Mutating a minibinder against the phosphocarrier protein HPr

The target is the bacterial phosphocarrier protein HPr.

Target sequence: MPQQRVVRSIIVADPQGLHLRQAAECARVAAQFQCQISLKYGDRQAEDCRSPFDILQLGAGYGAEIIIEAVGPDAEQAVREIADILTSSYPA

Starting binder sequence: GQEELSEEEFAERARRYLRIARQALAEVYEAGDEEKRKEIEELYKQLKEAKSDEELERVKRKFDAIFKRI

Structure prediction before any mutation:
């Protein structure tokens, strides 16, 4: 399968910023893909979107712009799904 | 790697790891997840006692394993 590099930016929509449940979901979903996924916020980077700890370490608050980069055969779908998690409003 | 972080760099990383563990502890406490709360409390204690980068990374891996279980 051909390798793809996909880059997308998203804005954190949760008023409390990225939280543990989102980070854990990102890590679980990212594990389903065969690509290297990284998240960047300012000068900080989670080099592997499969670590909830690293995702929380970004320290991204409400309105933060996070850049999602994926490289691999399924990068486009991976970016789409990770972006959906990071931008979703949390249902009550 | 064979190279250790400087003492100051280690201390800063340890403080950062402790902050993240406190955030997670607060979130699981609010959710009422007693089992995860106990697990994170133990990891927090291990972070406070850590004396090397290897120990910090070991705790980070344990933290991540808690939240990757289905």

All structures here are computed models, and every binding outcome is a prediction drawn from them, not a measurement.

What does E27F+D64S+F67M do to the starting binder, our first reference?

Result: The mutant scores far below the reference. On binder helix 1, Glu27 touches target His19 and hydrogen-bonds to the backbone of target Leu20, whereas Phe27 only rests against that leucine. On helix 3, Ser64 still bonds to target Ser51 but loses Asp64's bond to the target Phe53 backbone, and Met67 leaves target Leu20. Carboxylates suit exposed backbone NH groups, so losing them may contribute.

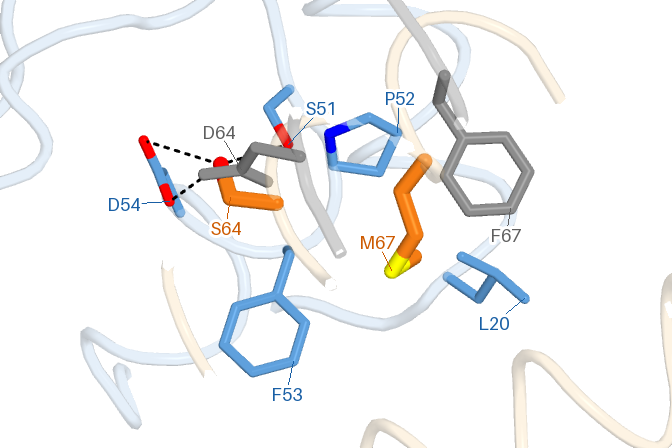
D64S+F67M near target Leu20 and Ser51 to Asp54, with the old binder laid onto the new pose, old side chains gray, new ones orange and target residues blue. Dashes in these pictures mark polar contacts in a single prediction; the text goes by what most predictions agree on, which may be fewer bonds.

How does Y17D+I20T, on helix 1, compare?

Result: The pair is predicted to strengthen binding, and this mutant becomes the reference. Binder Asp17 and Thr20 keep their predecessors' contact with target Phe53, and each adds a hydrogen bond to target Gln57, while binder Arg16 loses its side-chain bond there. Smaller polar groups plausibly suit this amide, though neither mutation is tested alone.

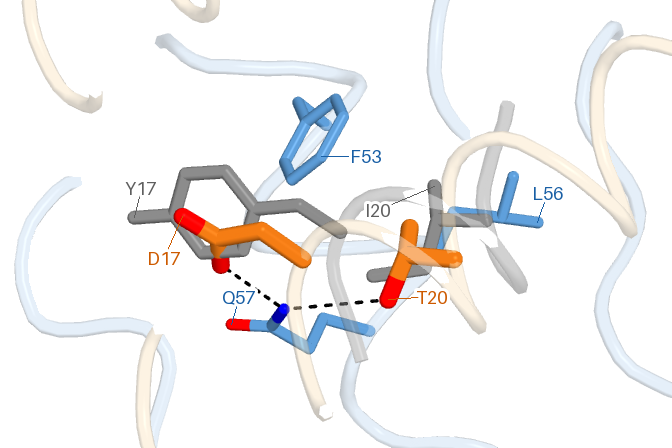
Y17D+I20T beside target Phe53, Leu56 and Gln57.

What follows from E12A+D17Y+L47M?

Result: The mutant scores level with the reference, which stays. Binder Tyr17 still meets target Phe53, but positions 17 and 20 no longer bond to target Gln57. Met47, on binder helix 2, gains contact with target Phe53, while position 12 remains off the interface. Either those bonds matter little or the added packing offsets their loss.

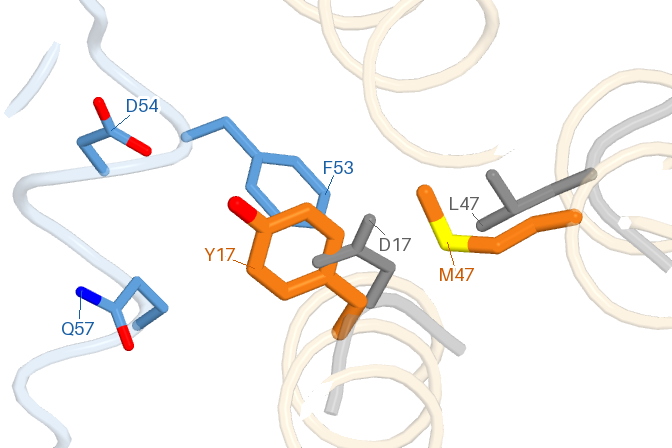
D17Y+L47M with target Phe53, Asp54 and Gln57.

What happens with T20L+A24L, on helix 1?

Result: This is expected to be a much weaker binder, and it cannot be placed reliably on the target. In the reference, Thr20 sits against target Phe53, Leu56 and Gln57, and binder Ala24 grazes target Leu20 and Leu56. Leucines may be too bulky where the helix passes so close.

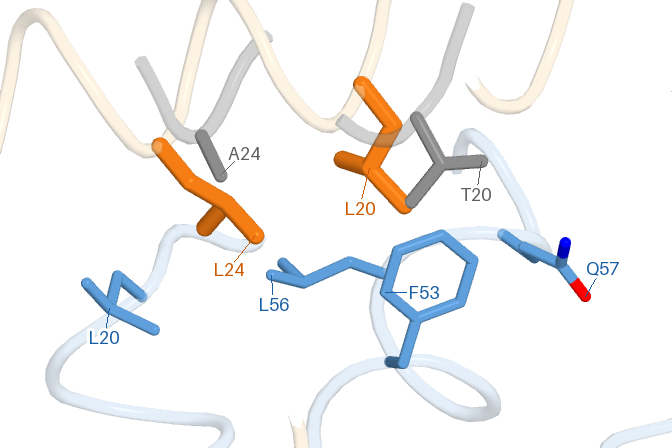
T20L+A24L with target Leu20, Phe53, Leu56 and Gln57.

How does A21H+D64E+R69A fare?

Result: The predicted effect is strongly negative, and the binding geometry is uncertain. In the reference, Ala21 lies just within reach of target Phe53, Asp64 bonds to target Ser51 and the Phe53 backbone, and Arg69 has no lasting contact. Histidine may crowd the target's ring, and the longer glutamate may overshoot aspartate's partners.

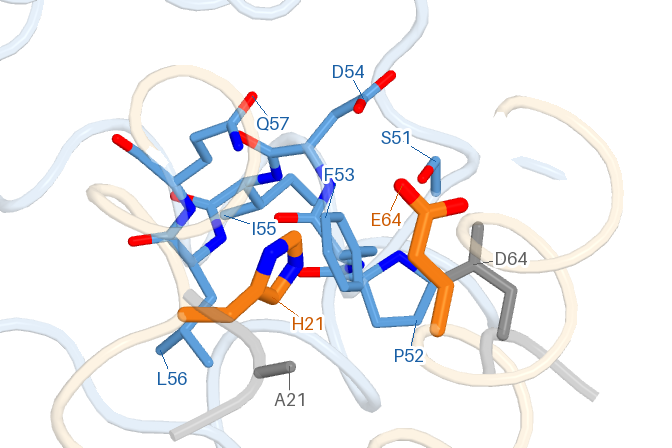
A21H+D64E laid onto the earlier design's pose, beside target Ser51 to Gln57.

What is the effect of A31M+F67Y+K68L?

Result: These mutations are predicted to boost binding and are carried into a new reference. Binder Leu68 gives up lysine's bond to the target Arg50 backbone but now touches target Ala27 as well as Pro52, a nonpolar surface that should suit it. Binder Tyr67 keeps the contacts with target Leu20, Pro52 and Phe53, and Met31 has no steady partner. Binder Ala21 and Ala24 also settle against the target. The gain belongs to the set.

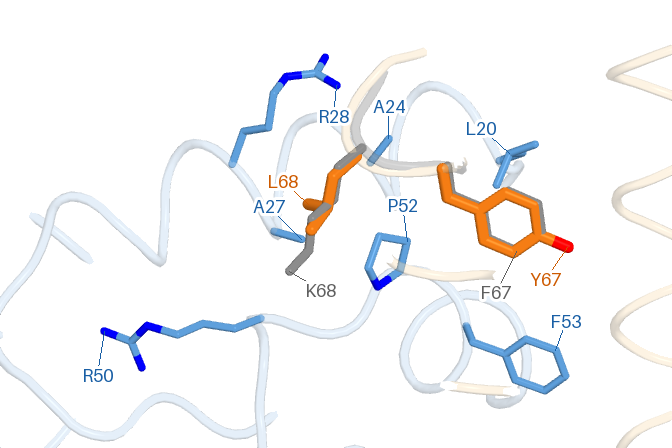
F67Y+K68L among target residues including Leu20, Ala27, Arg28, Pro52 and Phe53.

Where does A24L+R69V land?

Result: It scores far below the reference. Binder Leu24 reaches target Phe53 and Leu56 in addition to Leu20, but binder Ala21 and Tyr67 lose Phe53. Val69 drops a faint contact with target Arg28, and the binder's Leu68 backbone stops bonding to that arginine. The larger residue at 24 may win its contacts by displacing its neighbors.

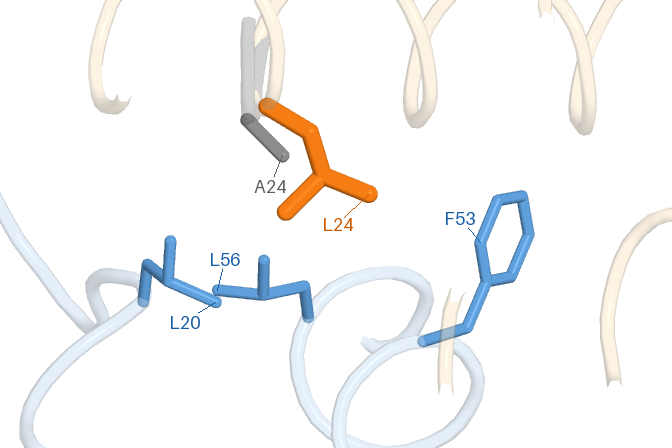
A24L beside target Leu20, Phe53 and Leu56.

What about A11R+Y29K, on helix 1?

Result: Predicted binding is essentially unchanged, and the reference stays. Neither binder position makes steady contact with the target before or after, which probably explains why the added positive charges are tolerated.

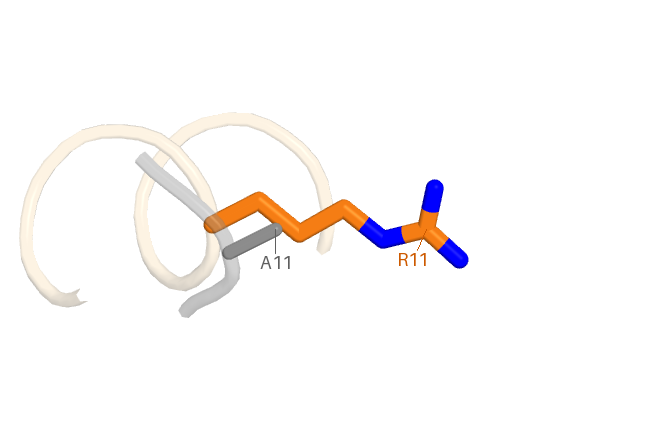
A11R, with no target residue near enough to draw.

How does R16F+R69L+I70H compare?

Result: The set is predicted to diminish binding sharply. Binder Phe16 lies against target Arg44 and Gln57 but lacks Arg16's backbone bond to Gln57. At the binder's C-terminus, His70 loses isoleucine's nonpolar contact with target Leu20, and Leu69 has no steady partner. Binder Ala21, Ala24 and Tyr67 also lose contacts, suggesting a wider disturbance.

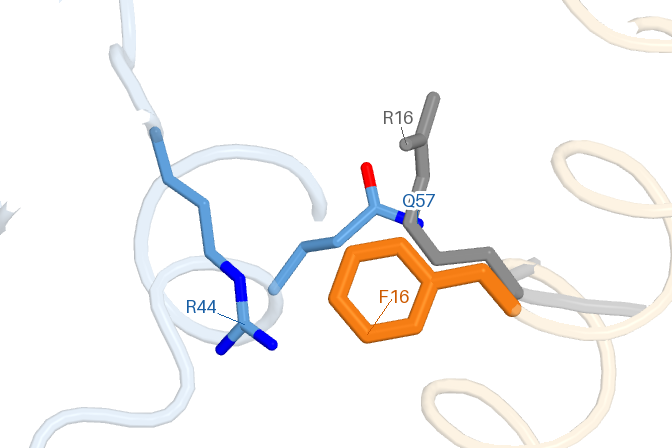
R16F with target Arg44 and Gln57.

And how does R16F+R69K+I70Y compare?

Result: This mutant scores below the reference, though by less than the previous one. Binder Phe16 only brushes target Arg44 and Gln57, again without the backbone bond, and Lys69 is off the interface. Tyr70 preserves the contact with target Leu20, which may limit the damage.

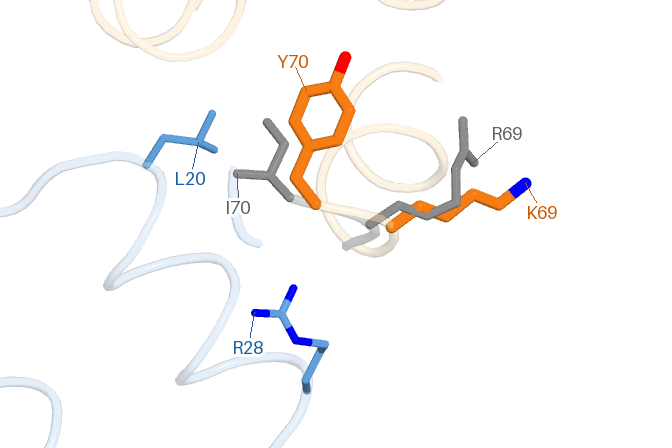
R69K+I70Y with target Leu20 and Arg28.

What does T20I+K60W+L68M do?

Result: It is predicted to weaken binding greatly, leaving no dependable model of the complex. In the reference, Thr20 bonds to target Gln57, Lys60 flanks target Phe53, and Leu68 covers target Ala27 and Pro52. Isoleucine removes a hydroxyl and tryptophan adds considerable bulk, but the cause cannot be singled out.

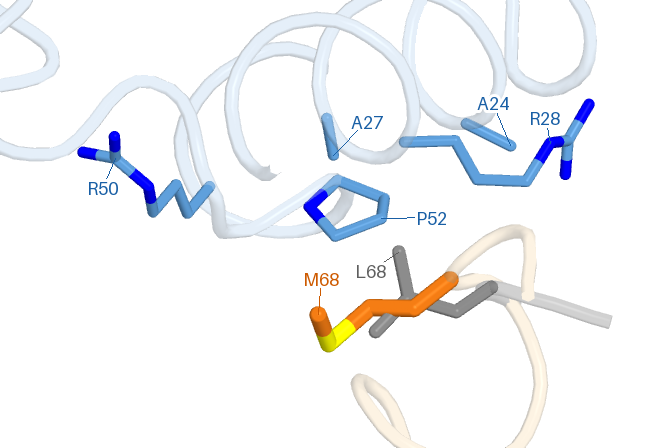
L68M laid onto the earlier design's pose, near target Ala24, Ala27, Arg28, Arg50 and Pro52.

What happens with A21V+K60L?

Result: A much weaker binder is expected. Both binder positions still touch target Phe53, yet the end of the binder loosens: Tyr67 loses target Phe53, Leu68 its backbone bond to target Arg28, and Ile70 target Leu20. Branched side chains beside the target's ring may shift how the helices sit.

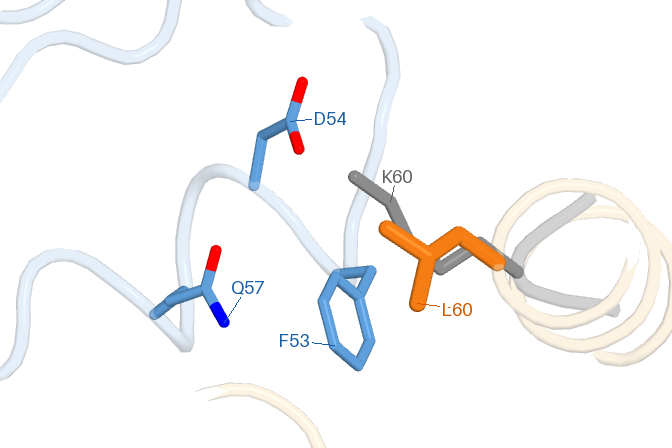
K60L beside target Phe53, Asp54 and Gln57.

How does D17Y+E41D+I66L fare?

Result: The predicted effect is about neutral, so the reference is kept. Binder Tyr17 lies against target Phe53 and Gln57, while positions 41 and 66 stay off the interface. The bonds from binder positions 17 and 20 to target Gln57 again vanish without clear cost, so they appear dispensable when tyrosine occupies 17.

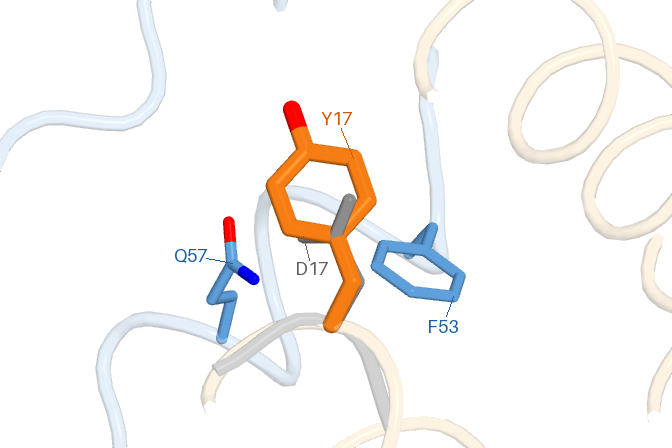
D17Y with target Phe53 and Gln57.

What follows from A21I+V28Y+F63I?

Result: The mutant scores far below the reference. Binder Ile21 and Ile63 both keep contact with target Phe53, and Tyr28 meets target Leu20 more fully than valine does. However, binder Ala24 loses target Leu20, and binder Leu68 loses target Ala27. Extra bulk on helix 1 may prop the surfaces apart.

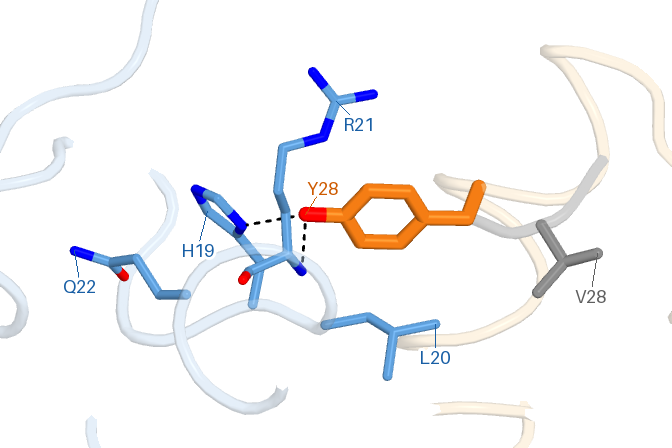
V28Y near target His19, Leu20, Arg21 and Gln22.

Where does D17L+D64T+I70F land?

Result: The set is predicted to weaken binding severely, and the binder's placement becomes uncertain. In the reference, Asp17 bonds to target Gln57, Asp64 bonds to target Ser51 and the Phe53 backbone, and Ile70 rests on target Leu20. Threonine at 64 may be unable to reproduce the carboxylate's bonds, though the other two mutations could also contribute.

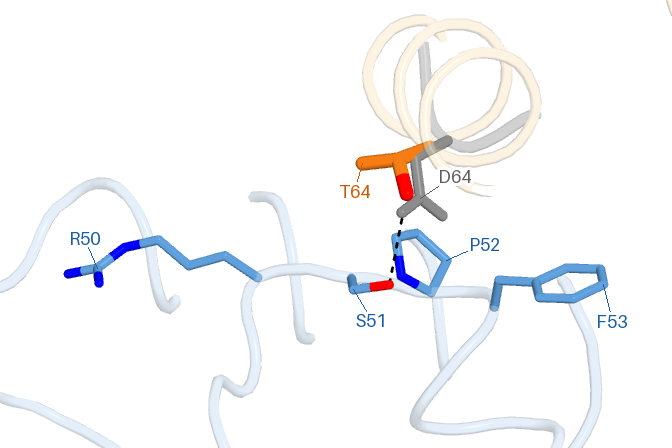
D64T beside target Arg50, Ser51, Pro52 and Phe53.

What is the effect of R13K+A24G+F63I?

Result: The predicted effect is positive, and this mutant becomes the reference. Binder Gly24 only skims target Leu20 and Leu56, Ile63 keeps contact with target Phe53, and Asp64 gains packing against that same residue. Position 13 stays off the interface. Smaller side chains may allow a closer fit, although the contacts explain little. F63I also appears in A21I+V28Y+F63I, so it is unlikely to account for that mutant's loss alone.

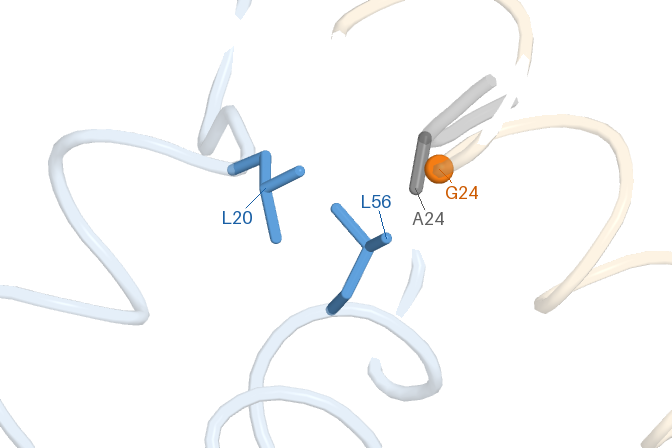
A24G beside target Leu20 and Leu56.

What happens with T20Q+D64L+I70Q?

Result: The mutant scores far below the reference, with no trustworthy bound arrangement. In the reference, Thr20 fits against target Phe53, Leu56 and Gln57, Asp64 holds its two hydrogen bonds, and Ile70 lies on target Leu20 and Arg21. A leucine side chain cannot make aspartate's bonds, and the glutamines bring longer polar groups to largely nonpolar surfaces. Any of these changes may be responsible.

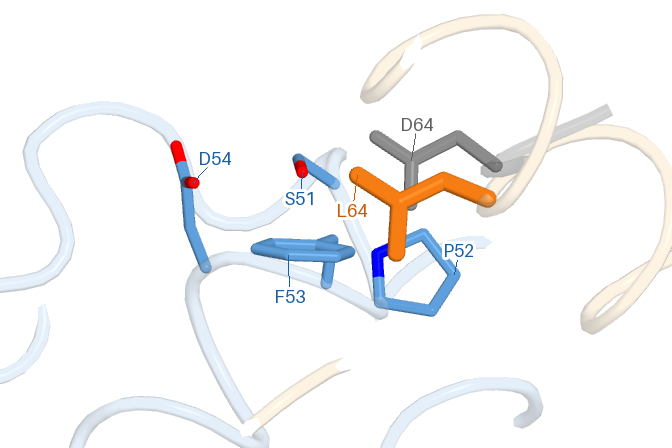
D64L laid onto the earlier design's pose, beside target Ser51, Pro52, Phe53 and Asp54.

How does G24V+M31Y, on helix 1, fare?

Result: The pair is predicted to diminish binding, so the reference stays. Binder Val24 now presses on target Leu20 and Phe53, and binder Tyr31 keeps the contact with target Arg21 that Met31 makes in this reference while adding target Ala92. On helix 3, however, Asp64 loses its packing against target Phe53, and Tyr67 loses target Pro52 and Phe53. As with leucine, bulk at 24 seems to gain local contacts at the other helix's expense.

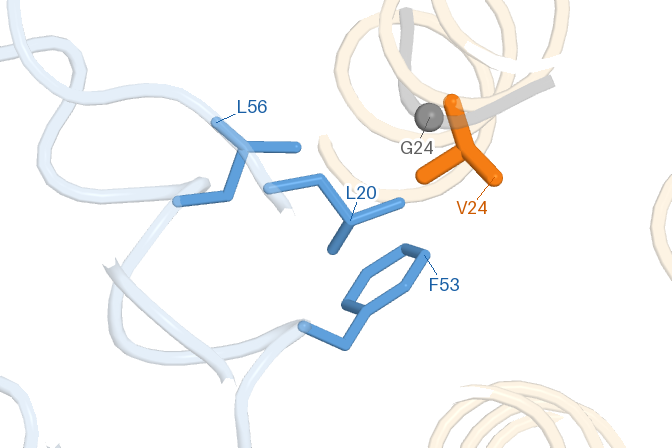
G24V beside target Leu20, Phe53 and Leu56.

The best design overall carries R13K+Y17D+I20T+A24G+A31M+F63I+F67Y+K68L. It scores far above the starting binder, and its interface is modeled with confidence.

Final binder sequence: GQEELSEEEFAEKARRDLRTARQGLAEVYEMGDEEKRKEIEELYKQLKEAKSDEELERVKRKIDAIYLRI

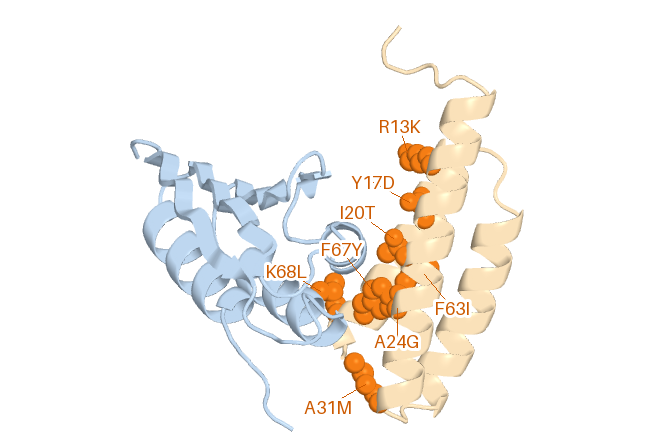
The whole final complex, with the target pale blue, the binder pale orange and the side chains that differ from the start as orange spheres.

The predictions favor a binder whose helices 1 and 3 surround target Phe53 and cover nearby Leu20, Pro52 and Leu56. On helix 3, they favor Asp64, bonded to target Ser51 and the Phe53 backbone; every mutant replacing it scores far lower, though each carries other mutations too. Binder Lys60, Ile63, Tyr67, Leu68 and the terminal Ile70 supply the surrounding packing. On helix 1, they favor aspartate or tyrosine at 17, a compact polar threonine at 20 beside target Gln57, and Glu27 reaching the target Leu20 backbone. Binder positions 21 and 24 do best when small, with alanine at 21 and glycine or alanine at 24. The changes to avoid are added bulk at binder positions 20, 21 and 24, replacement of Asp64, and new contacts that come at the cost of helix 3's fit against the target.